# Designing a nanobody against citrate lyase acyl carrier protein

The target is bacterial citrate lyase acyl carrier protein: MKMGQAGTLESNDIIITVSEAEKGSGIQVELTSIVLPQFGQMIRHTLERVCQHEGVTDVLITASDKGALDYTIAARLKTALQRAGMI

The starting nanobody, numbered sequentially along its chain, is: QVQLQESGGGLVAAGGSLRLSCAASGNISSIGAMGWYRQAPGKERELVASIFRRGTTAYADSVKGRFTISRDNAKNTVYLAMASLKPEDTAVYYCAATEVRGGWVIVDPRDGADYWGQGTQVTVSS

Predicted starting complex, target first:
């Protein structure tokens, strides 16, 4: 099984679950965030950047954000990917 | 173009229950999430509950444990079961739907959904 989760639903955190997606499907994201109008591009760029840097091309990401900073988002995604055995 | 039709609102005593329905029609193949928002008089619209195409749900803290969102894919209908209703739940409830764009479905807690229903009034008397 290749599923991993990291983070919490607490303020200033993000909970992220990842799993493998079909080859060629790319990065697929289901996102809820309390800061989306102001920080949606930051969240998007951070998730994409981590996947690119870790060599992950086909992944399903489900995330619930309660105002996490970019480095928190990056850390949670990396940990979730590690827990899923994808890196 | 997607059309959303809400039903099930009304007047209910505090502690009571209601079930809202939202039927989606039109070009629904690109819809990645549906959900419910509410707007009380004098307040901004807020997300109540959402359900993604893959079944993951999210709830506002104020309704957790009392409200349940569910979906009937055969009918393209989303339901909001509301229990233990309080006067502060009084609002117009709007069904909303969000399209998948480039593999992304993003649910905004205030607004920003692609499609909106007309709204259905829920009034909880004390």
């Amino acid at each position: 099984m290749k599923m991993g989760q990291a983070g919490t639903l607490e303020s200033n955190d993000i909970i992220i679950t990842v799993s493998e997606a079909e080859k060629g499907s790319g990065i697929q994201v289901e996102l809820t965030s309390i800061v989306l109008p102001q920080f949606g591009q930051m969240i998007r760029h951070t998730l994409e950047r981590v996947c690119q840097h870790e060599g992950v091309t086909d992944v399903l990401i489900t995330a619930s954000d309660k105002g996490a900073l970019d480095y928190t988002i990056a850390a949670r995604l990396k940990t979730a990917l590690q827990r899923a055995g994808m890196i | 173009q997607v059309q959303l039709q809400e039903s099930g609102g009304g007047l209910v005593a505090a502690g009571g229950s209601l079930r809202l329905s939202c039927a989606a029609s039109g070009n629904i193949s690109s819809i990645g999430a549906m959900g419910w928002y509410r707007q009380a008089p004098g307040k901004e619209r807020e997300l109540v509950a959402s359900i993604f195409r893959r079944g993951t749900t999210a709830y506002a803290d104020s309704v957790k444990g009392r409200f349940t969102i569910s979906r009937d894919n055969a009918k393209n209908t989303v339901y909001l079961a509301m229990a233990s209703l309080k006067p502060e739940d009084t609002a117009v409830y709007y069904c909303a739907a969000t399209e998948v764009r480039g593999g992304w479905v993003i649910v905004d807690p205030r607004d920003g959904a692609d499609y909106w229903g007309q709204g259905t009034q829920v009034t909880v008397s004390s």

All structures and effects of sequence changes here are computed predictions, not measurements.

Round 1. Carrying p.Ala58Asn, p.Trp104Tyr and p.Ile106Val, the binder is predicted to hold the target about as well as the starting design, which stays. In CDR2, Asn58 hydrogen-bonds to target Thr32 and Ser64, where alanine only grazed Thr32. In CDR3, Tyr104 trades contact with target Leu47 for a hydrogen bond to Glu48, while Val106 still meets target Leu31 and Leu36. Binder Asp61 loses its salt bridge to target Lys66, so gains and losses may cancel.

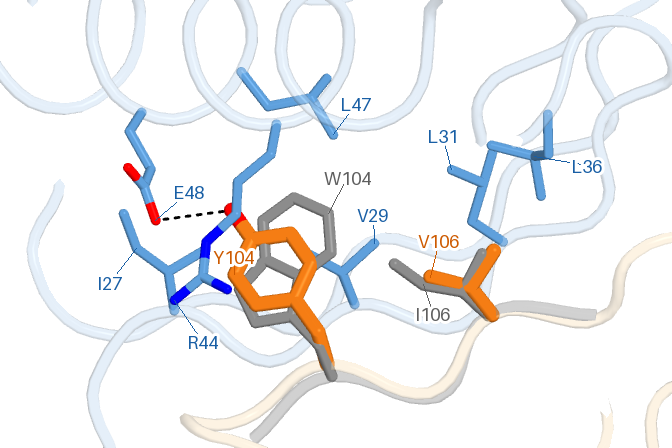
Replacements p.Trp104Tyr and p.Ile106Val (old side chains gray, new orange) with target residues (blue) including Leu31, Leu47 and Glu48. Only one of the repeated predictions is pictured each time, with dashes for its possible hydrogen bonds; the text follows the consensus of the predictions, so the two can differ.

Round 2. Within the binder, p.Val105Phe sharply decreases predicted affinity. The backbone of Val105 hydrogen-bonds to target Val29 and Leu31, pairing CDR3 with a target strand. The variant cannot be placed reliably, but a bulky ring may suit this pairing less well than strand-favoring valine.

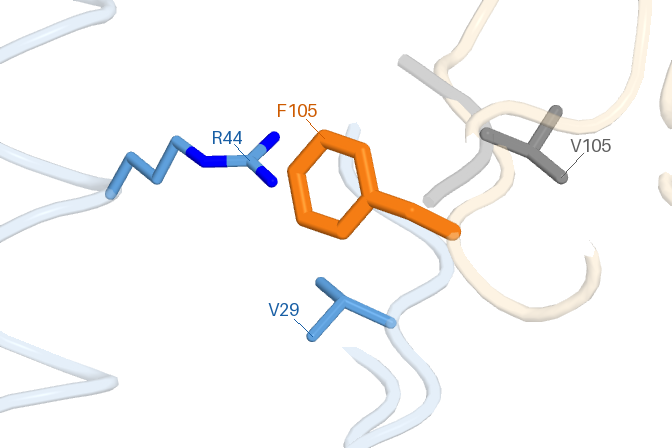
Replacement p.Val105Phe, overlaid on the earlier design's pose, with target Val29 and Arg44.

Round 3. The predicted outcome for p.Phe52Tyr, p.Val107Pro and p.Asp108Gly, against the starting design, is a large loss. Originally, CDR2's Phe52 rests on target Glu30 and Leu31, Val107 pairs with the backbone of target Leu31, and Asp108 meets target Leu36. No dependable arrangement emerges for the variant. Proline, which lacks a backbone amide hydrogen, is a plausible but unproven culprit.

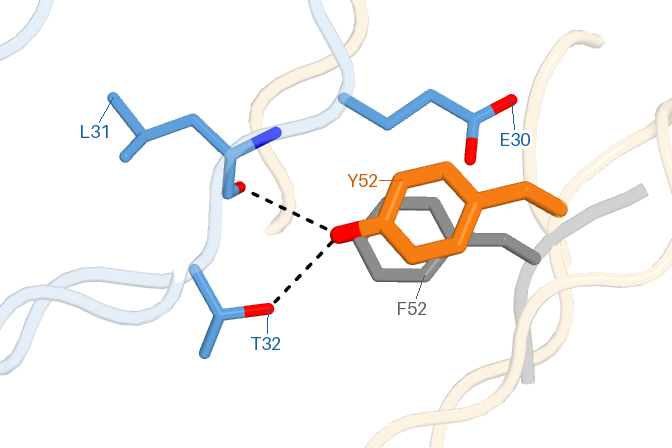
Replacement p.Phe52Tyr with target Glu30, Leu31 and Thr32.

Round 4. The variant with p.Thr56Tyr and p.Gly103Asp is expected to bind less tightly than the starting design. Thr56 in CDR2 lies against target Thr62, and Gly103 in CDR3 bonds to the backbone of target Val29. Either larger side chain might crowd the interface, but the new contacts are too uncertain to tell.

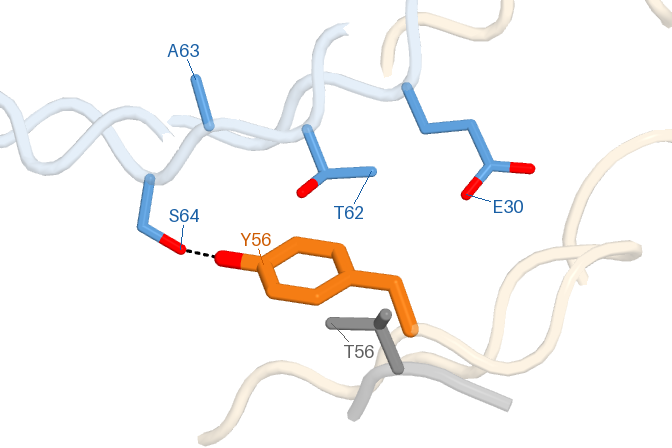
Replacement p.Thr56Tyr with target Glu30, Thr62 and Ser64.

Round 5. With p.Trp104Phe and p.Val107Tyr, the binder forms a far weaker predicted interaction than the starting design. Trp104 spans target Val29 and the helix residues Arg44, Leu47 and Glu48, while binder Val107 belongs to the paired strand. Shrinking one or enlarging the other could spoil the fit, though there is no trustworthy structure to check.

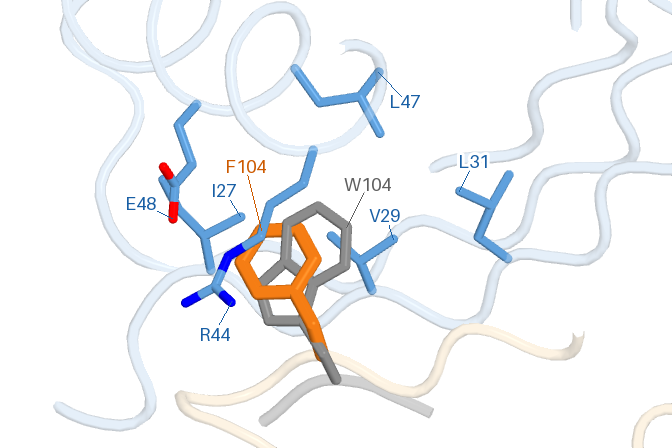
Replacement p.Trp104Phe with target Val29, Arg44, Leu47 and Glu48.

Round 6. On its own, p.Ile106Val leaves predicted affinity about the same, and the starting design stays. Valine is one carbon smaller but still reaches the hydrophobic target residues Leu31 and Leu36. Binder Arg54 loses its hydrogen bond to target Gln28 at no evident cost.

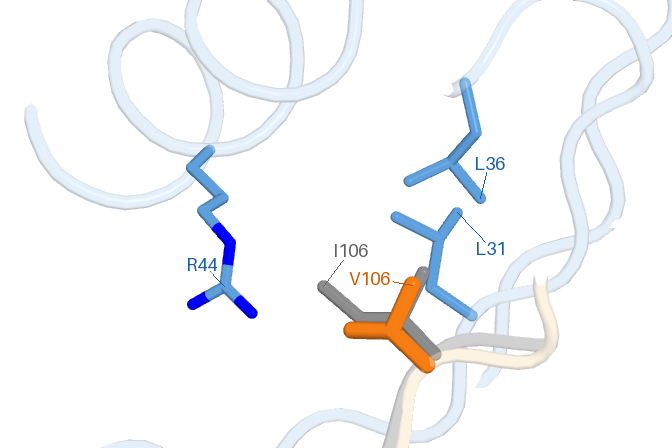
Replacement p.Ile106Val with target Leu31, Leu36 and Arg44.

Round 7. The computed outcome for p.Ile106Val, p.Asp108Tyr and p.Asp111Gly is a gain over the starting design, and all three carry forward. Where Asp108 met only target Leu36, Tyr108 covers Val35, Leu36 and Pro37, a nonpolar loop likely to prefer a ring to a charge. Val106 now meets only target Leu31, and position 111 has no stable contact before or after. Binder Val107 adds a backbone hydrogen bond to target Ser33, and binder Val105 meets target Glu30. The tyrosine is an appealing explanation, but it is not tested alone.

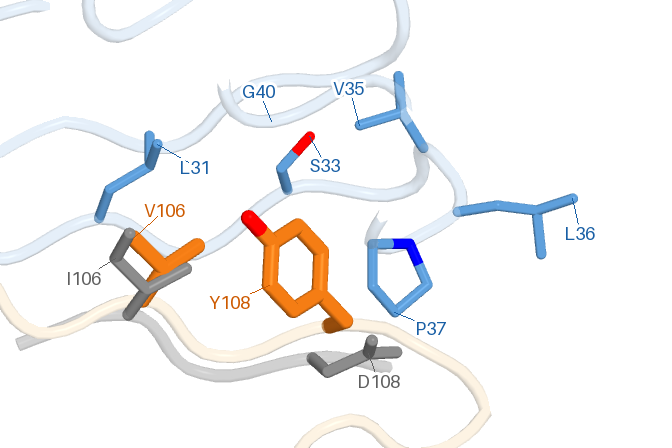
Replacements p.Asp108Tyr and p.Ile106Val with target Leu31, Val35, Leu36 and Pro37.

Round 8. The p.Arg54Leu variant is modelled to bind less tightly than the best design so far. Leucine preserves this CDR2 position's packing against target Glu30 and Leu60, but loses the salt bridge to Glu30 and the hydrogen bond to Gln28. Since the latter seemed dispensable in round 6, the charge pair probably matters more.

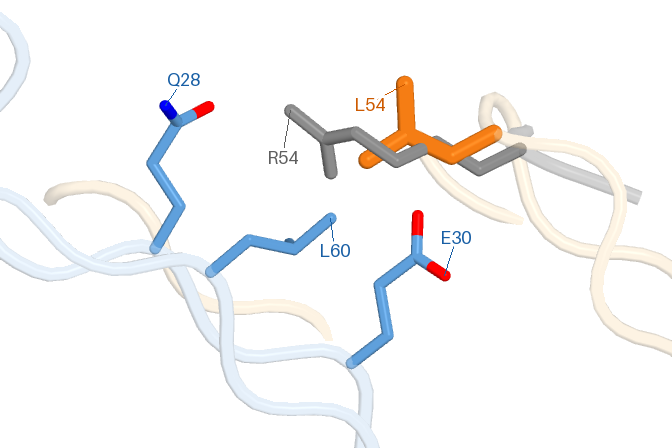
Replacement p.Arg54Leu with target Gln28, Glu30 and Leu60.

Round 9. Carrying p.Arg54Pro, p.Gly103Lys and p.Tyr108Arg, the binder has a much weaker predicted grip than the best design so far. The original residues supply the salt bridge to target Glu30, a backbone bond to Val29 and cover for the target's nonpolar loop. All three could suffer, but the variant's placement is unresolved.

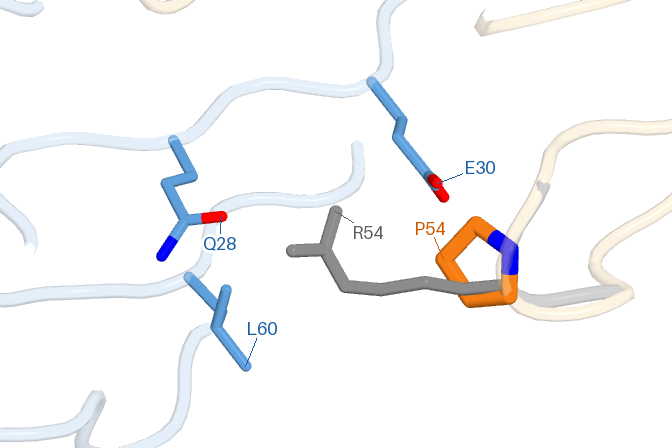
Replacement p.Arg54Pro, overlaid on the earlier design's pose, with target Gln28, Glu30 and Leu60.

Round 10. The p.Trp104Tyr replacement does not appreciably alter predicted affinity and is not kept. Tyrosine loses target Leu47 but retains Val29, Arg44 and Glu48, apparently doing most of tryptophan's job. Elsewhere, binder Arg101 gains a backbone hydrogen bond to target Arg44, and binder Tyr108 reaches target Ser33.

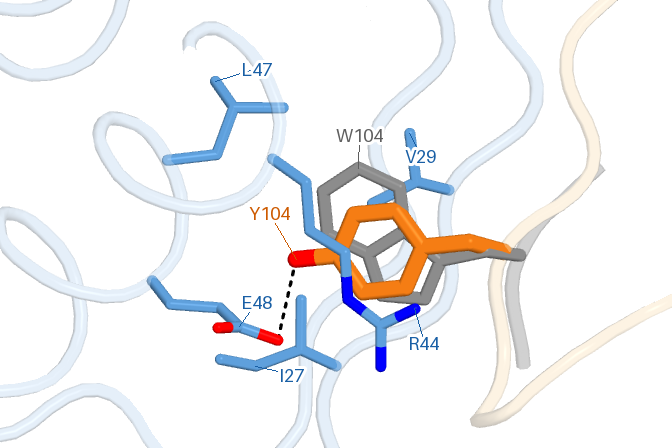
Replacement p.Trp104Tyr with target Val29, Arg44, Leu47 and Glu48.

Round 11. For p.Gly103Tyr and p.Tyr108Ile, the predicted result is a heavy loss against the best design so far. A ring may not fit where glycine pairs with target Val29, and isoleucine may cover the target's Val35 to Pro37 loop poorly. Without a reliable model of the complex, both remain guesses.

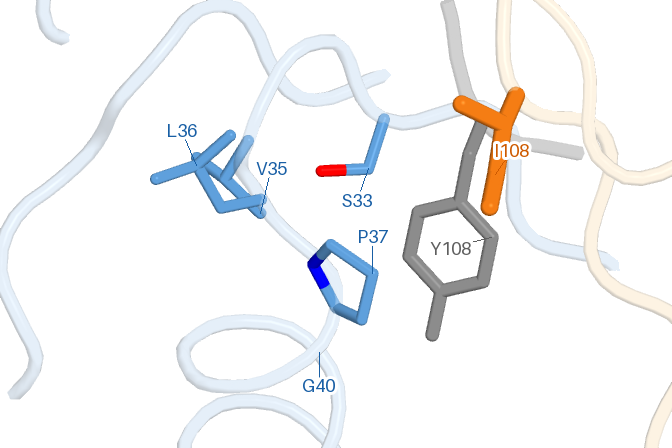
Replacement p.Tyr108Ile with target Val35, Leu36 and Pro37.

Round 12. The complex with p.Val106Asn and p.Val107Phe is predicted to be far looser than that of the best design so far. Val106 sits against target Leu31, and Val107 bonds to the backbone of target Leu31 and Ser33. The new geometry is uncertain, but a polar amide beside leucine or a bulky ring in the strand could each be costly.

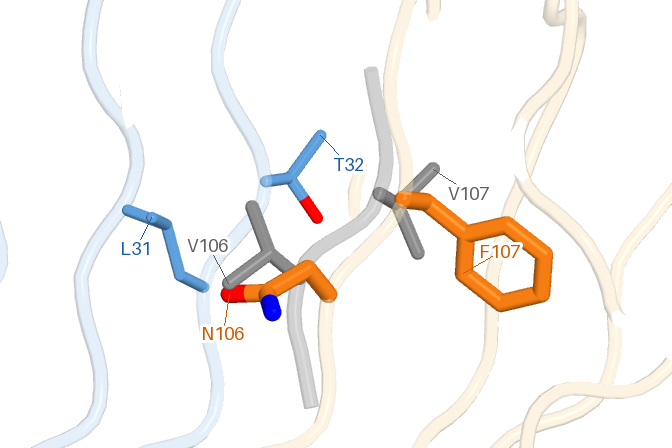
Replacements p.Val107Phe and p.Val106Asn with target Leu31 and Thr32.

Round 13. With p.Phe52Trp, p.Arg101Ile and p.Gly102Arg, the computed interaction is weaker than that of the best design so far. Trp52 keeps target Glu30 and Leu31 and adds Thr32, while CDR3 positions 101 and 102 only brush the target before and after. Binder Arg54 loses a backbone hydrogen bond to target Glu30, and binder Thr56 leaves target Thr62, suggesting that CDR2 sits less well.

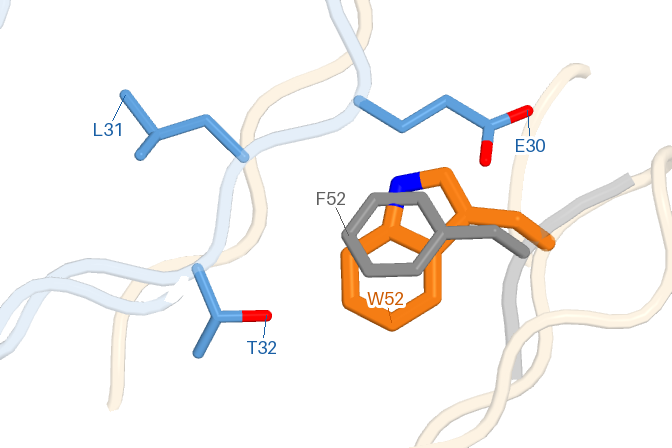
Replacement p.Phe52Trp with target Glu30, Leu31 and Thr32.

Round 14. Within the binder, p.Ala58Asn leaves expected affinity essentially unchanged and is not retained. Alanine already rests on target Thr32, and asparagine adds a hydrogen bond to it. That bond may merely repay the cost of taking the amide out of water.

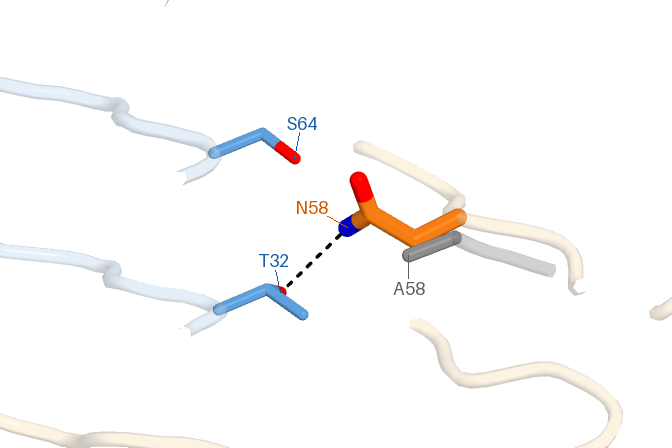
Replacement p.Ala58Asn with target Thr32 and Ser64.

Round 15. The predicted outcome for p.Gly102Ile and p.Gly112Pro is a gain over the best design so far, and both carry forward. Gly102 only skimmed target Ile27 and Arg44, whereas Ile102 makes a backbone hydrogen bond to that arginine. Pro112 settles against target Pro37, where glycine had no lasting contact. Replacing two flexible glycines may also steady CDR3, though their contributions cannot be separated.

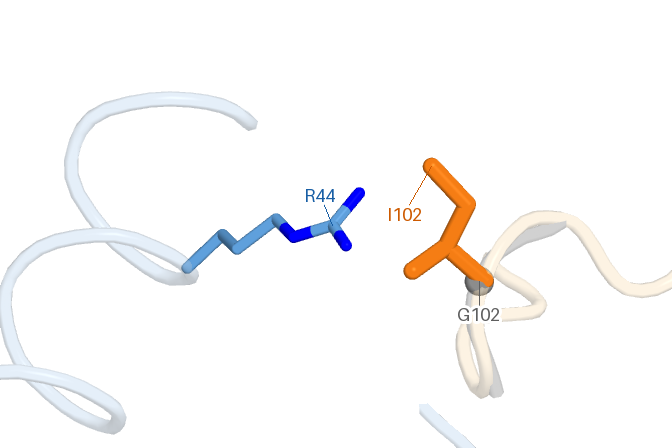
Replacement p.Gly102Ile with target Arg44.

Round 16. The variant with p.Ile102Val, p.Gly111Thr and p.Pro112Asp is expected to bind far less tightly than the best design so far. Val102 keeps the bond to target Arg44, Asp112 still meets target Pro37, and position 111 loses only a glancing touch there. These contacts do not explain the drop, although lost rigidity or a charge beside a nonpolar ring might.

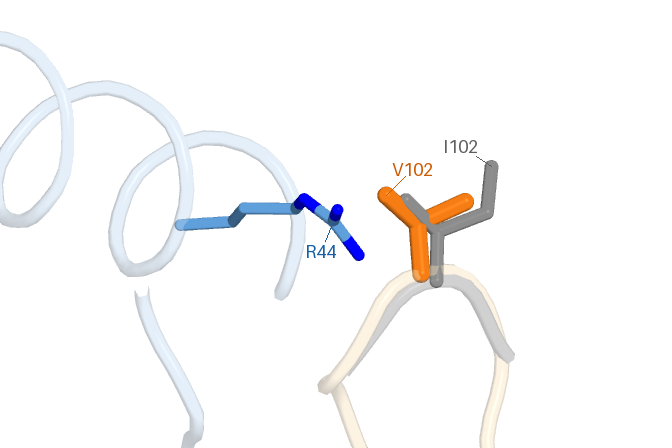
Replacement p.Ile102Val with target Arg44.

Round 17. Carrying p.Arg110Asn, the binder forms a far weaker predicted interaction than the best design so far. Neither residue touches the target consistently, so contacts offer no explanation. Arg110 may act indirectly, through the shape or charge of CDR3.

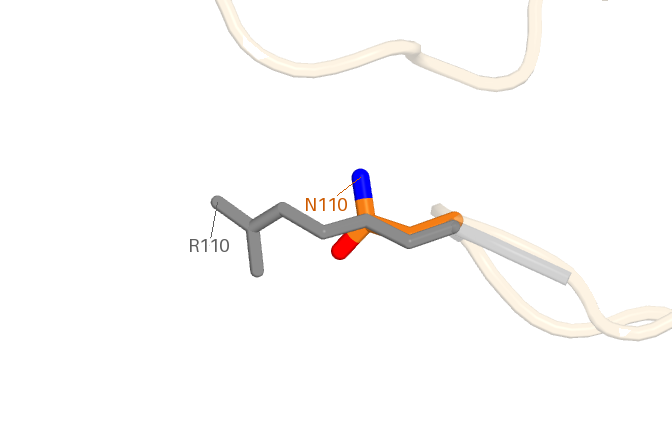
Replacement p.Arg110Asn, with no target residue near enough to draw.

Round 18. The p.Pro109Glu replacement increases predicted affinity over the best design so far and is kept. Proline rested on target Ile34. Glutamate preserves that contact and adds packing and a backbone hydrogen bond with target Ser33, plus a salt bridge to target Lys66. Binder Tyr108 also reaches target Gly40. Restoring an amide hydrogen probably extends the strand pairing, while the acid complements the lysine.

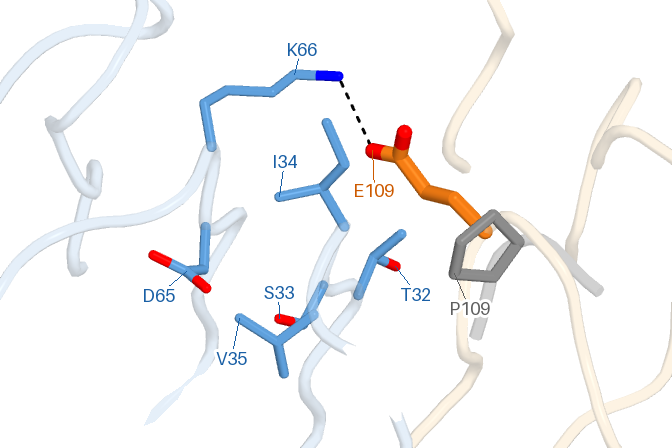
Replacement p.Pro109Glu with target Ser33, Ile34 and Lys66.

The best design overall combines p.Gly102Ile, p.Ile106Val, p.Asp108Tyr, p.Pro109Glu, p.Asp111Gly and p.Gly112Pro. It is predicted to bind far better than the start, through a confidently modelled interface.

Its sequence is: QVQLQESGGGLVAAGGSLRLSCAASGNISSIGAMGWYRQAPGKERELVASIFRRGTTAYADSVKGRFTISRDNAKNTVYLAMASLKPEDTAVYYCAATEVRIGWVVVYERGPADYWGQGTQVTVSS

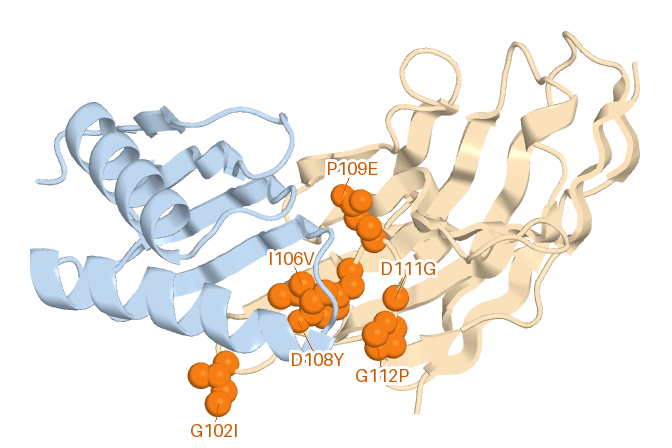
The whole final complex, with the target pale blue, the binder pale orange and side chains that differ from the start as orange spheres.

The predictions favor a binder whose CDR3 pairs backbone to backbone with target Val29, Leu31 and Ser33, using Gly103, Val105, Val107 and Glu109. Around that strand, they favor tryptophan or tyrosine at 104 against the target helix, valine or isoleucine at 106 against target Leu31, and two charge pairs: binder Arg54 with target Glu30, and binder Glu109 with target Lys66. Binder Phe52 adds packing on the target strand. Tyr108 and Pro112 cover the target's nonpolar loop and Ile102 reaches target Arg44, though each of these arrives alongside other replacements.

The clearest things to avoid are phenylalanine at 105, leucine in place of Arg54, and asparagine in place of Arg110, despite that arginine's lack of steady contacts. Every variant that replaces Gly103 or puts proline or an aromatic ring at 107 is also predicted to bind worse, although none isolates those changes.